Interviewer: What chemical problem does this site on the bacterial invasion protein IagB pose?

Designer: Its mostly helical surface mixes oily side chains with charged and polar ones. A binder has to cover the former while leaving the latter either a partner or access to water.

Interviewer: The target sequence is: MHYFFIIVIWLLSINTAWADCWLQAEKMFNIESELLYAIAQQESAMKPGAIGHNRDGSTDLGLMQINSFHMKRLKKMGISEKQLLQDPCISVIVGASILSDMMKIYGYSWEAVGAYNAGTSPKRSDIRKRYAKKIWENYRKLKGMSAEEKNKRLSIAANK

The starting design, a 64-residue helical minibinder, is: MRKFTKKEKKTYLIMFKLMERQIADDIKILKKIDNGSERAKKIKKSIAFKLKFMTEYLKIVYLN

This is the structural model for those sequences.
């Protein structure tokens, strides 16, 4: 019984940190927190420990499915694969940075969102469009929510 | 504003490193393009925004 109460308190603390990180990422990178949340829904179904495997042998790590291609650069900044899997806040921040890089190429646009998943190759334009449509559907649902409901979702971990 | 936890300060410092990298990349591009171009104007504006935002958060992180 005491362990259950401790676990509930710990989960509430984690959810509070998540709410701060979504808003921090929005302010720092000038990307709507609703857009970042919509990406997390598509990429991991809000599961911080998600691991994806790609045909080229790379992996996708954590809440935002950060591709292992980035790990050489991220490790130089003190960001480990373990942190991407165990700290959803780090996953959100890193994901926002990667999307911000795509927005340097395509502007604040659905093409940039598509590039988060499929990269920038001209050959992959259709894949980018299909991915962006999935994110747009999640995003529009989130934008249609009251401010109270949005804050609730942003503060609750993927284990809701 | 409440005092930041150790974890929150670590998160902000990671964000600063990520933005610092982006600013460094933007500067490399500026060195290669015409200083008066529309592309150069947009990149300068982006750097100014990032610097202003990082300055505000550094005040919060290190002065609280």
């Amino acid at each position: 019984m005491h362990y259950f109460f401790i676990i509930v308190i710990w989960l509430l603390s984690i959810n509070t940190a998540w709410a701060d990180c979504w808003l921090q990422a929005e302010k720092m990178f000038n990307i709507e927190s609703e857009l970042l949340y919509a990406i997390a829904q598509q990429e991991s179904a809000m599961k911080p420990g998600a691991i994806g495997h790609n045909r080229d042998g790379s992996t996708d790590l954590g809440l935002m499915q950060i591709n292992s291609f980035h790990m050489k650069r991220l490790k130089k900044m003190g960001i480990s694969e373990k942190q991407l899997l165990q700290d959803p806040c780090i996953s959100v921040i890193v994901g926002a940075s990667i999307l911000s890089d795509m927005m340097k190429i395509y502007g604040y646009s659905w093409e940039a969102v598509g590039a988060y998943n499929a990269g920038t190759s001209p050959k992959r334009s259709d894949i980018r469009k299909r991915y962006a449509k999935k994110i747009w559907e999640n995003y529009r649902k989130l934008k249609g929510m009251s401010a109270e409901e949005k804050n609730k979702r942003l503060s609750i971990a993927a284990n809701k | 504003m409440r005092k930041f936890t150790k974890k929150e300060k670590k998160t902000y410092l990671i964000m600063f490193k990520l933005m610092e990298r982006q600013i460094a990349d933007d500067i490399k591009i500026l060195k290669k393009i015409d200083n008066g171009s529309e592309r150069a104007k947009k990149i300068k504006k982006s750097i100014a925004f990032k610097l202003k935002f990082m300055t505000e958060y550094l005040k919060i992180v290190y002065l609280n």

What kind of evidence do we have?

Designer: Every structure and outcome here is computed, and none is confirmed by experiment. Each candidate edits the binder and is compared with the best design so far.

Interviewer: What would you expect Lys7Arg to do to binding strength, if anything?

Designer: Probably nothing, going by the prediction. Lys7, in the binder's first helix, forms a salt bridge with target Asp87, and arginine keeps both the charge and the bridge. Binder Ile14 gains contact with target Ile90, to no clear benefit. Lysine stays.

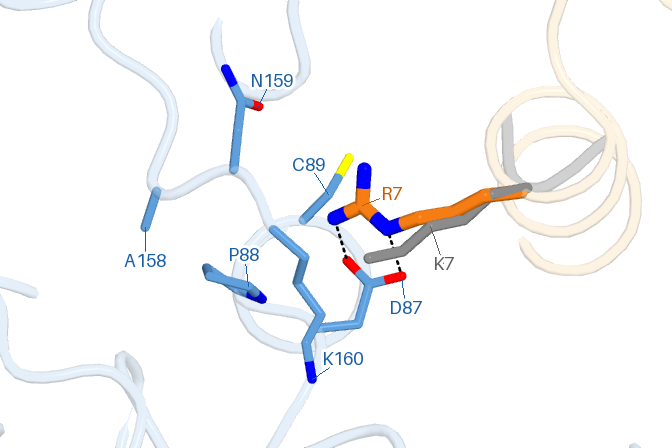
Lys7Arg near target Asp87, Pro88 and Cys89, with the old side chain gray, the new one orange and target residues blue. Dashes in these pictures mark polar contacts in a single prediction; the text goes by what most predictions agree on, which may be fewer bonds.

Interviewer: Is Thr11Ser + Met15Trp expected to make this a weaker binder?

Designer: Yes, it is predicted to be weaker. In the first helix, Thr11 grazes target Cys89, Ile90 and Ile93, while Met15 rests against target Met28 and Ile93. The candidate cannot be placed reliably. A bulky tryptophan may not fit where flexible methionine does, but serine also removes a methyl group, so neither edit can be singled out. Both are dropped.

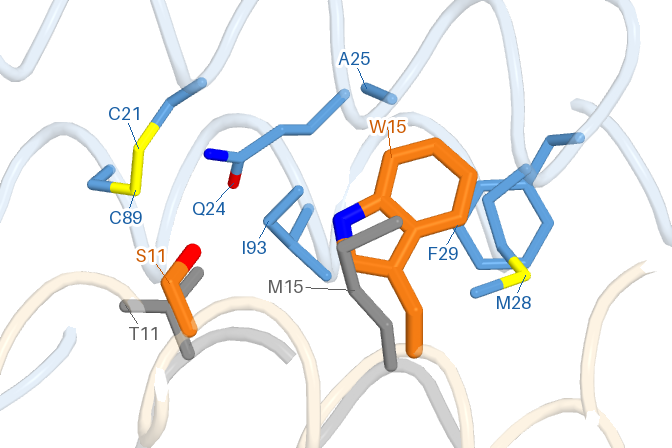
Thr11Ser + Met15Trp overlaid on the earlier pose, with target Gln24, Met28, Cys89 and Ile93.

Interviewer: In the model, does Tyr57His tighten or loosen the complex?

Designer: Neither; the modelled complex holds about as well. Tyr57, in the second helix, leans on target Lys27, whereas histidine finds no lasting partner. Binder Tyr12 also stops nestling against target Gln24. Those contacts appear dispensable here, but with nothing gained, tyrosine remains.

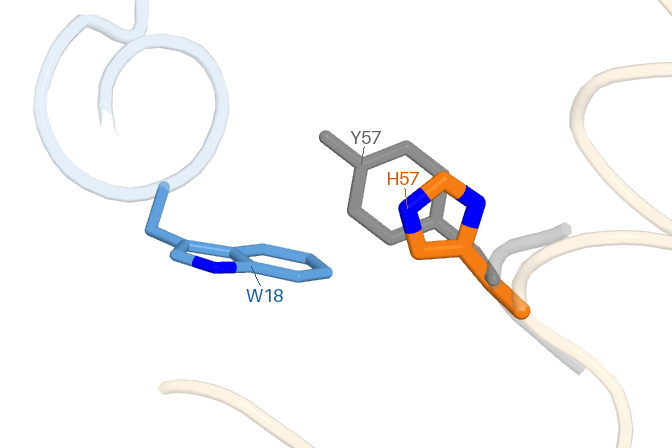
Tyr57His, shown with target Trp18.

Interviewer: Would the Lys17Arg candidate be predicted to bind more weakly than the best design so far, or more strongly?

Designer: Probably neither; they are computed to be roughly equal. Either side chain lies against target Met77 from the first helix. Arginine adds a hydrogen bond to that residue's backbone, which may merely replace one with water. Lys17 is retained.

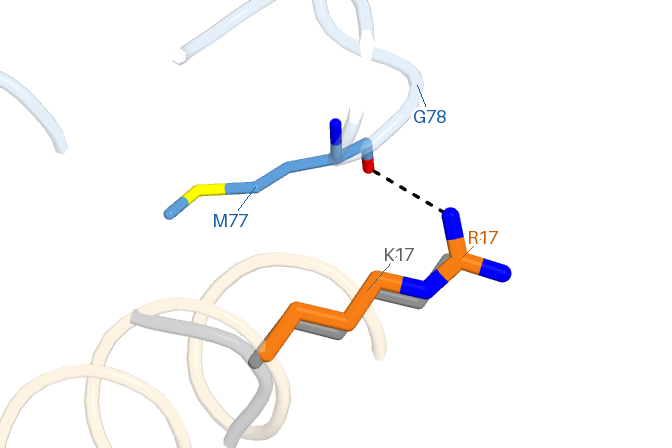
Lys17Arg beside target Met77 and Gly78.

Interviewer: Would Met19Leu likely compromise the binder's hold?

Designer: Unlikely; the predicted hold tightens greatly. Both residues meet target Met28 from the first helix, so no new partner explains the gain. Leucine is branched and less flexible, and may fit that oily surface while giving up less freedom of movement. Leu19 is carried forward.

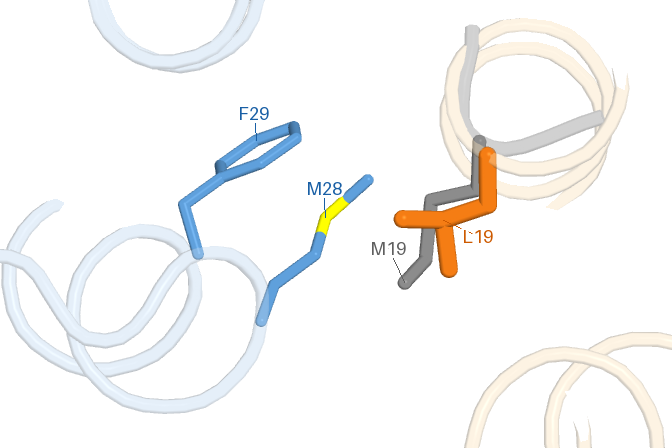
Met19Leu beside target Met28 and Phe29.

Interviewer: Does Arg21Ala improve modelled binding, or is it a liability?

Designer: It's a serious predicted liability. Although close to the positive target Arg73, this first-helix arginine lies along target Met77, hydrogen-bonds to target Ser97 and forms a salt bridge with target Asp101. Alanine has neither the reach nor the charge, which may be why the binder's placement becomes uncertain. Arg21 stays.

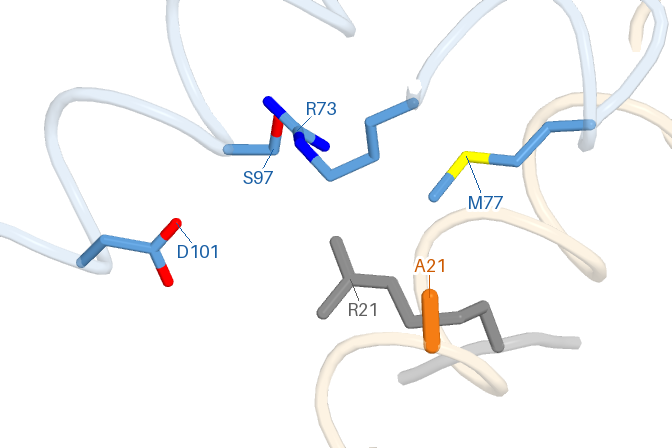
Arg21Ala among target Arg73, Met77, Ser97 and Asp101.

Interviewer: What do you expect Phe49Asp to do to the strength of binding?

Designer: It is predicted to weaken it a great deal. In the second helix, Phe49 only brushes target Lys27 and Met28, and aspartate just reaches target Asn30. Binder Gln22 gains a hydrogen bond to the backbone of target Ser97, while binder Thr11 loses its contact with target Ile90. These small changes don't readily explain so large a loss. The edit is dropped.

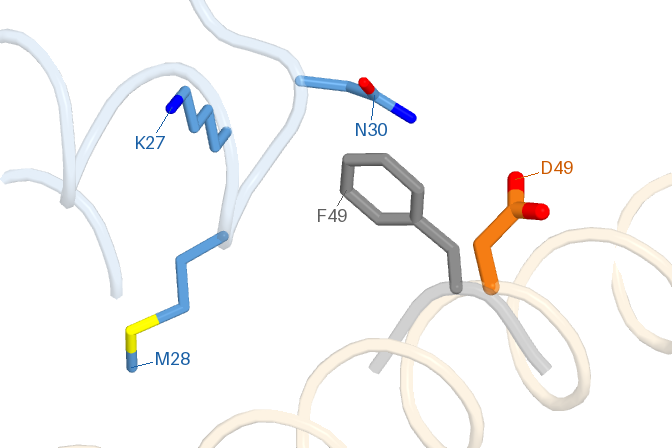
Phe49Asp near target Lys27, Met28 and Asn30.

Interviewer: Does Leu19Ala weaken the binder?

Designer: Yes, severely, according to the prediction. Alanine still touches target Met28, but the binder shifts, bringing its Phe49 against target Lys27 and its Lys50 away from target Lys104. With methionine also inferior to leucine, this position seems to need a particular bulk and shape. Leu19 remains.

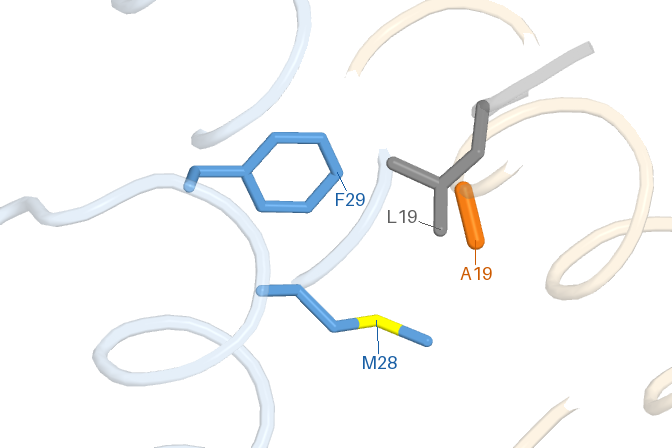
Leu19Ala beside target Met28 and Phe29.

Interviewer: Does Tyr57Thr tighten or loosen the modelled complex?

Designer: It loosens the modelled complex sharply. In the best design so far, Tyr57 sits against target Met28, and with threonine no dependable arrangement emerges. Since histidine is tolerated, a flat ring may suit this spot better than a short, branched side chain, though that comparison predates Met19Leu. Tyr57 is kept.

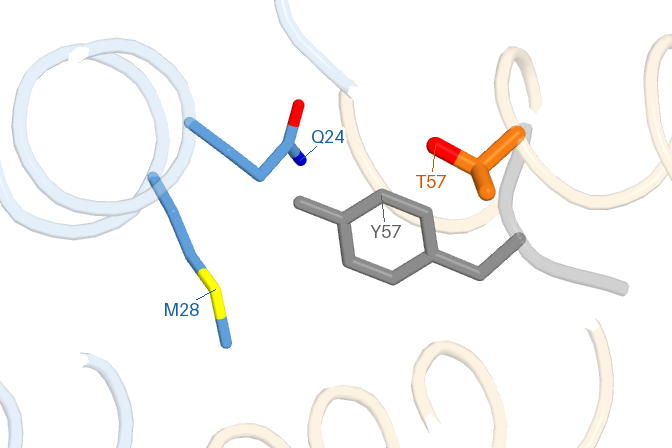
Tyr57Thr overlaid on the earlier pose, with target Gln24 and Met28.

Interviewer: Would the Ile14His + Leu18His candidate be expected to bind more weakly or more strongly?

Designer: Far more weakly, the model suggests. A turn apart on the first helix, Ile14 covers target Ile79, and Leu18 meets target Met77, Ile93 and Ser97. The candidate has no trustworthy placement. Polar histidines probably suit this largely greasy patch poorly, though their separate effects are unknown. Neither is kept.

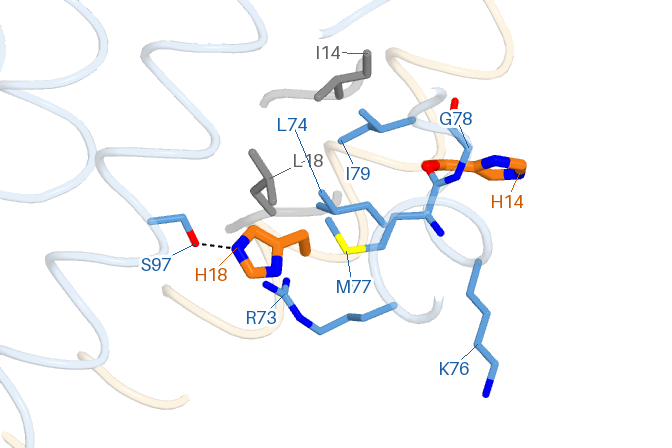
Ile14His + Leu18His near target Met77, Ile79 and Ser97.

Interviewer: Is Gln22Asp likely to compromise the hold on the target?

Designer: No, the hold is expected to become much tighter. Gln22, in the first helix, touches target Phe29 and hydrogen-bonds to target Ser100 and Asp101. Aspartate keeps the phenylalanine and serine contacts and adds a salt bridge and a backbone hydrogen bond with target Lys104. Binder Asp25 and Ile29 also settle against that lysine.

There are costs: binder Asp22 and Asp25 sit near the negative target Asp101, and binder Leu18 leaves target Ser97. Engaging the lysine apparently outweighs them, and Asp22 is carried forward.

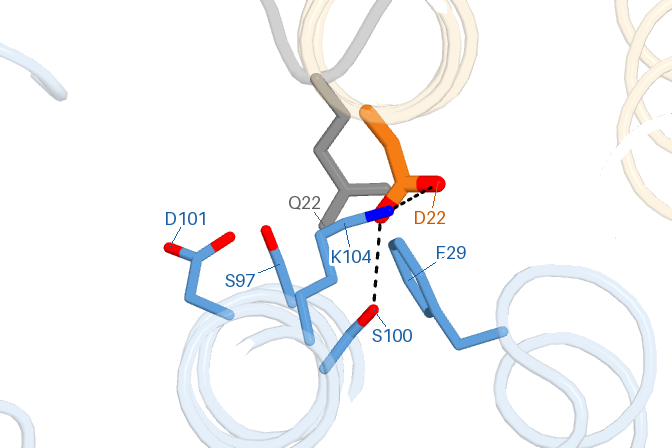
Gln22Asp among target Phe29, Ser100, Asp101 and Lys104.

Interviewer: Is Ile29Gln an improvement or a liability?

Designer: It's a liability in the prediction. Ile29, further along the first helix, rests on target Lys104, while glutamine makes no consistent contact. Lysine has a long hydrocarbon stem beneath its charge, which isoleucine plausibly covers better than a polar amide can. Ile29 stays.

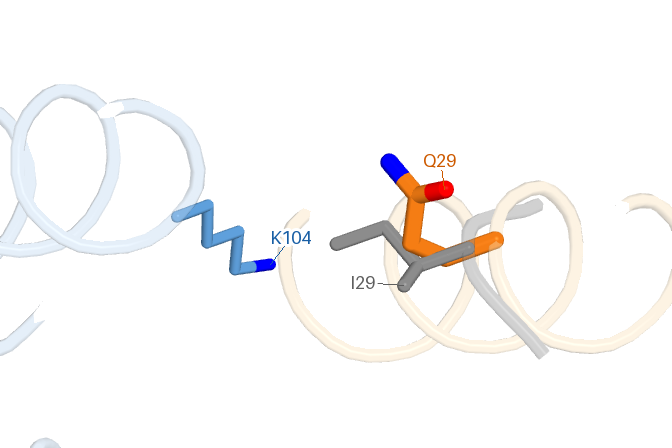
Ile29Gln beside target Lys104.

Interviewer: What, if anything, would Lys50Met do to binding?

Designer: It is expected to weaken it greatly. Lys50, in the second helix, lies near target Lys104, so removing its charge might seem to relieve repulsion. Yet with methionine the model cannot settle on a binding position. The contacts don't explain this, and Lys50 is retained.

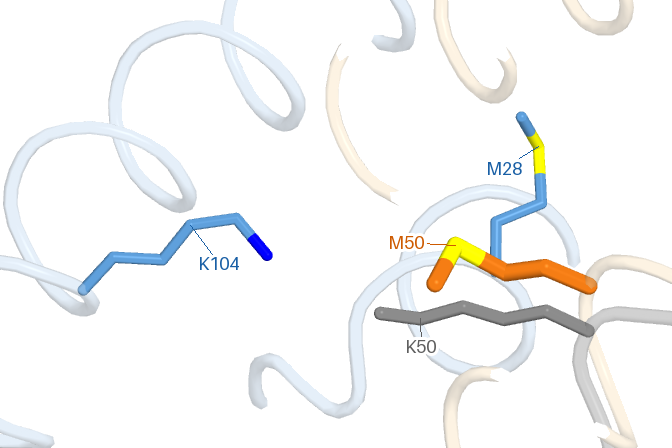
Lys50Met overlaid on the earlier pose, with target Met28 and Lys104.

Interviewer: Is Thr11Ile predicted to make for a weaker binder?

Designer: Yes, a much weaker one in the model. Both residues contact target Ile90, and binder Leu18 even gains contact with target Ile93 and Val94. Nothing there accounts for the loss, so more oily contact is no guarantee of a better design. Thr11 remains.

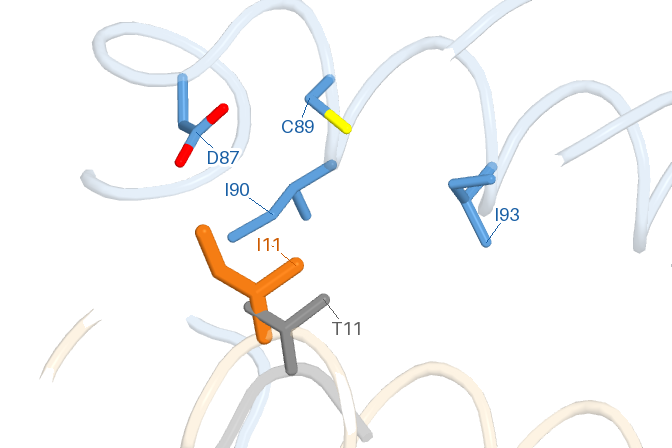
Thr11Ile near target Asp87, Cys89, Ile90 and Ile93.

Interviewer: Is the computed complex tighter or looser with Asp26Val?

Designer: It is computed to be far looser. Asp26, a turn beyond binder Asp22, also forms a salt bridge with target Lys104. With valine, the binder's position is unresolved. Losing the charge is a likely cause, and valine's reluctance to form helices may contribute. Asp26 is kept.

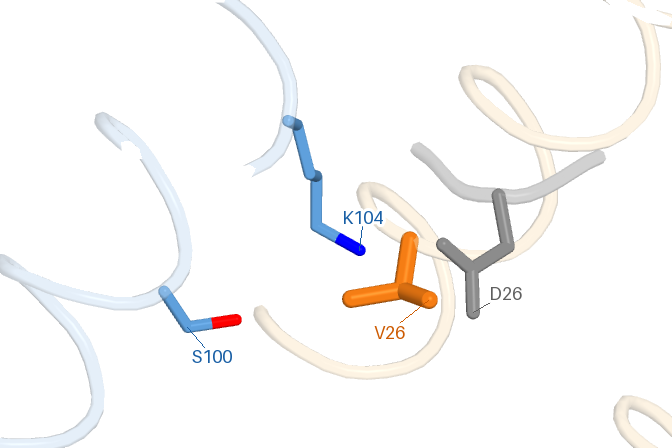
Asp26Val overlaid on the earlier pose, with target Ser100 and Lys104.

Interviewer: Would the Phe49Lys + Phe53Leu candidate be predicted to bind more weakly than the best design so far, or more strongly?

Designer: More strongly, by the prediction. In the second helix, Phe49 by now has no regular partner, and lysine only skims target Lys27 and Asn30. Phe53 touches target Lys27, while leucine reaches both that residue and target Met28. Binder Tyr57 also regains contact with the methionine. Better coverage there may explain the gain, but neither edit can take the credit alone. Both are carried forward.

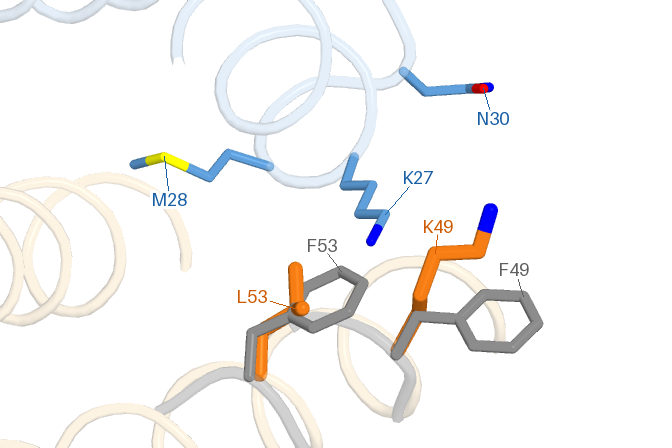
Phe49Lys + Phe53Leu near target Lys27, Met28 and Asn30.

Interviewer: Would Arg39Trp compromise the binder's grip?

Designer: Unlikely; the predicted grip stays about the same. Arg39, in the second helix, hydrogen-bonds to the backbone of target Lys104, while tryptophan has no persistent contact. That bond seems to contribute little. Arginine stays.

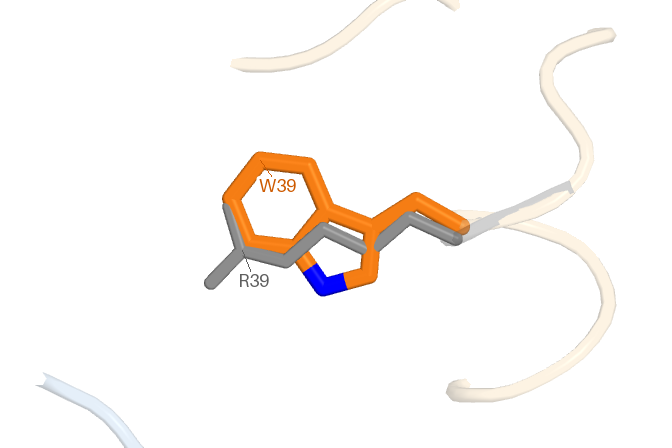
Arg39Trp, with no target residue close enough to be drawn.

Interviewer: Which design comes out best overall?

Designer: The one carrying Met19Leu + Gln22Asp + Phe49Lys + Phe53Leu. It is predicted to bind far better than the start, and its interface is modelled with confidence.

Its sequence is: MRKFTKKEKKTYLIMFKLLERDIADDIKILKKIDNGSERAKKIKKSIAKKLKLMTEYLKIVYLN

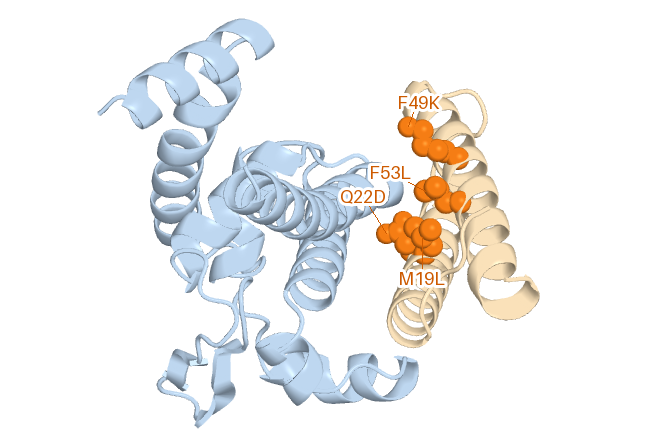
The whole final complex, with the target pale blue, the binder pale orange and side chains that differ from the start as orange spheres.

Interviewer: So what does this target want from a binder?

Designer: The predictions favor a largely nonpolar stripe along the first helix. Binder Thr11, Ile14, Met15 and Leu18 cover the target surface around Ile90, Ile79, Ile93 and Met77. Against target Met28, the predictions prefer leucine to methionine or alanine at binder position 19. The second helix adds Leu53, favored together with Lys49, and a ring at position 57.

They also favor well-placed charges: binder Arg21 opposite target Asp101, and binder Asp22 and Asp26 around target Lys104, with the binder's nonpolar Ile29 alongside.

On the binder, they argue against removing those salt bridges, putting histidines at both 14 and 18, or combining serine at 11 with tryptophan at 15. They also disfavor isoleucine at 11, aspartate at 49 and methionine in place of Lys50, for reasons the contacts leave open.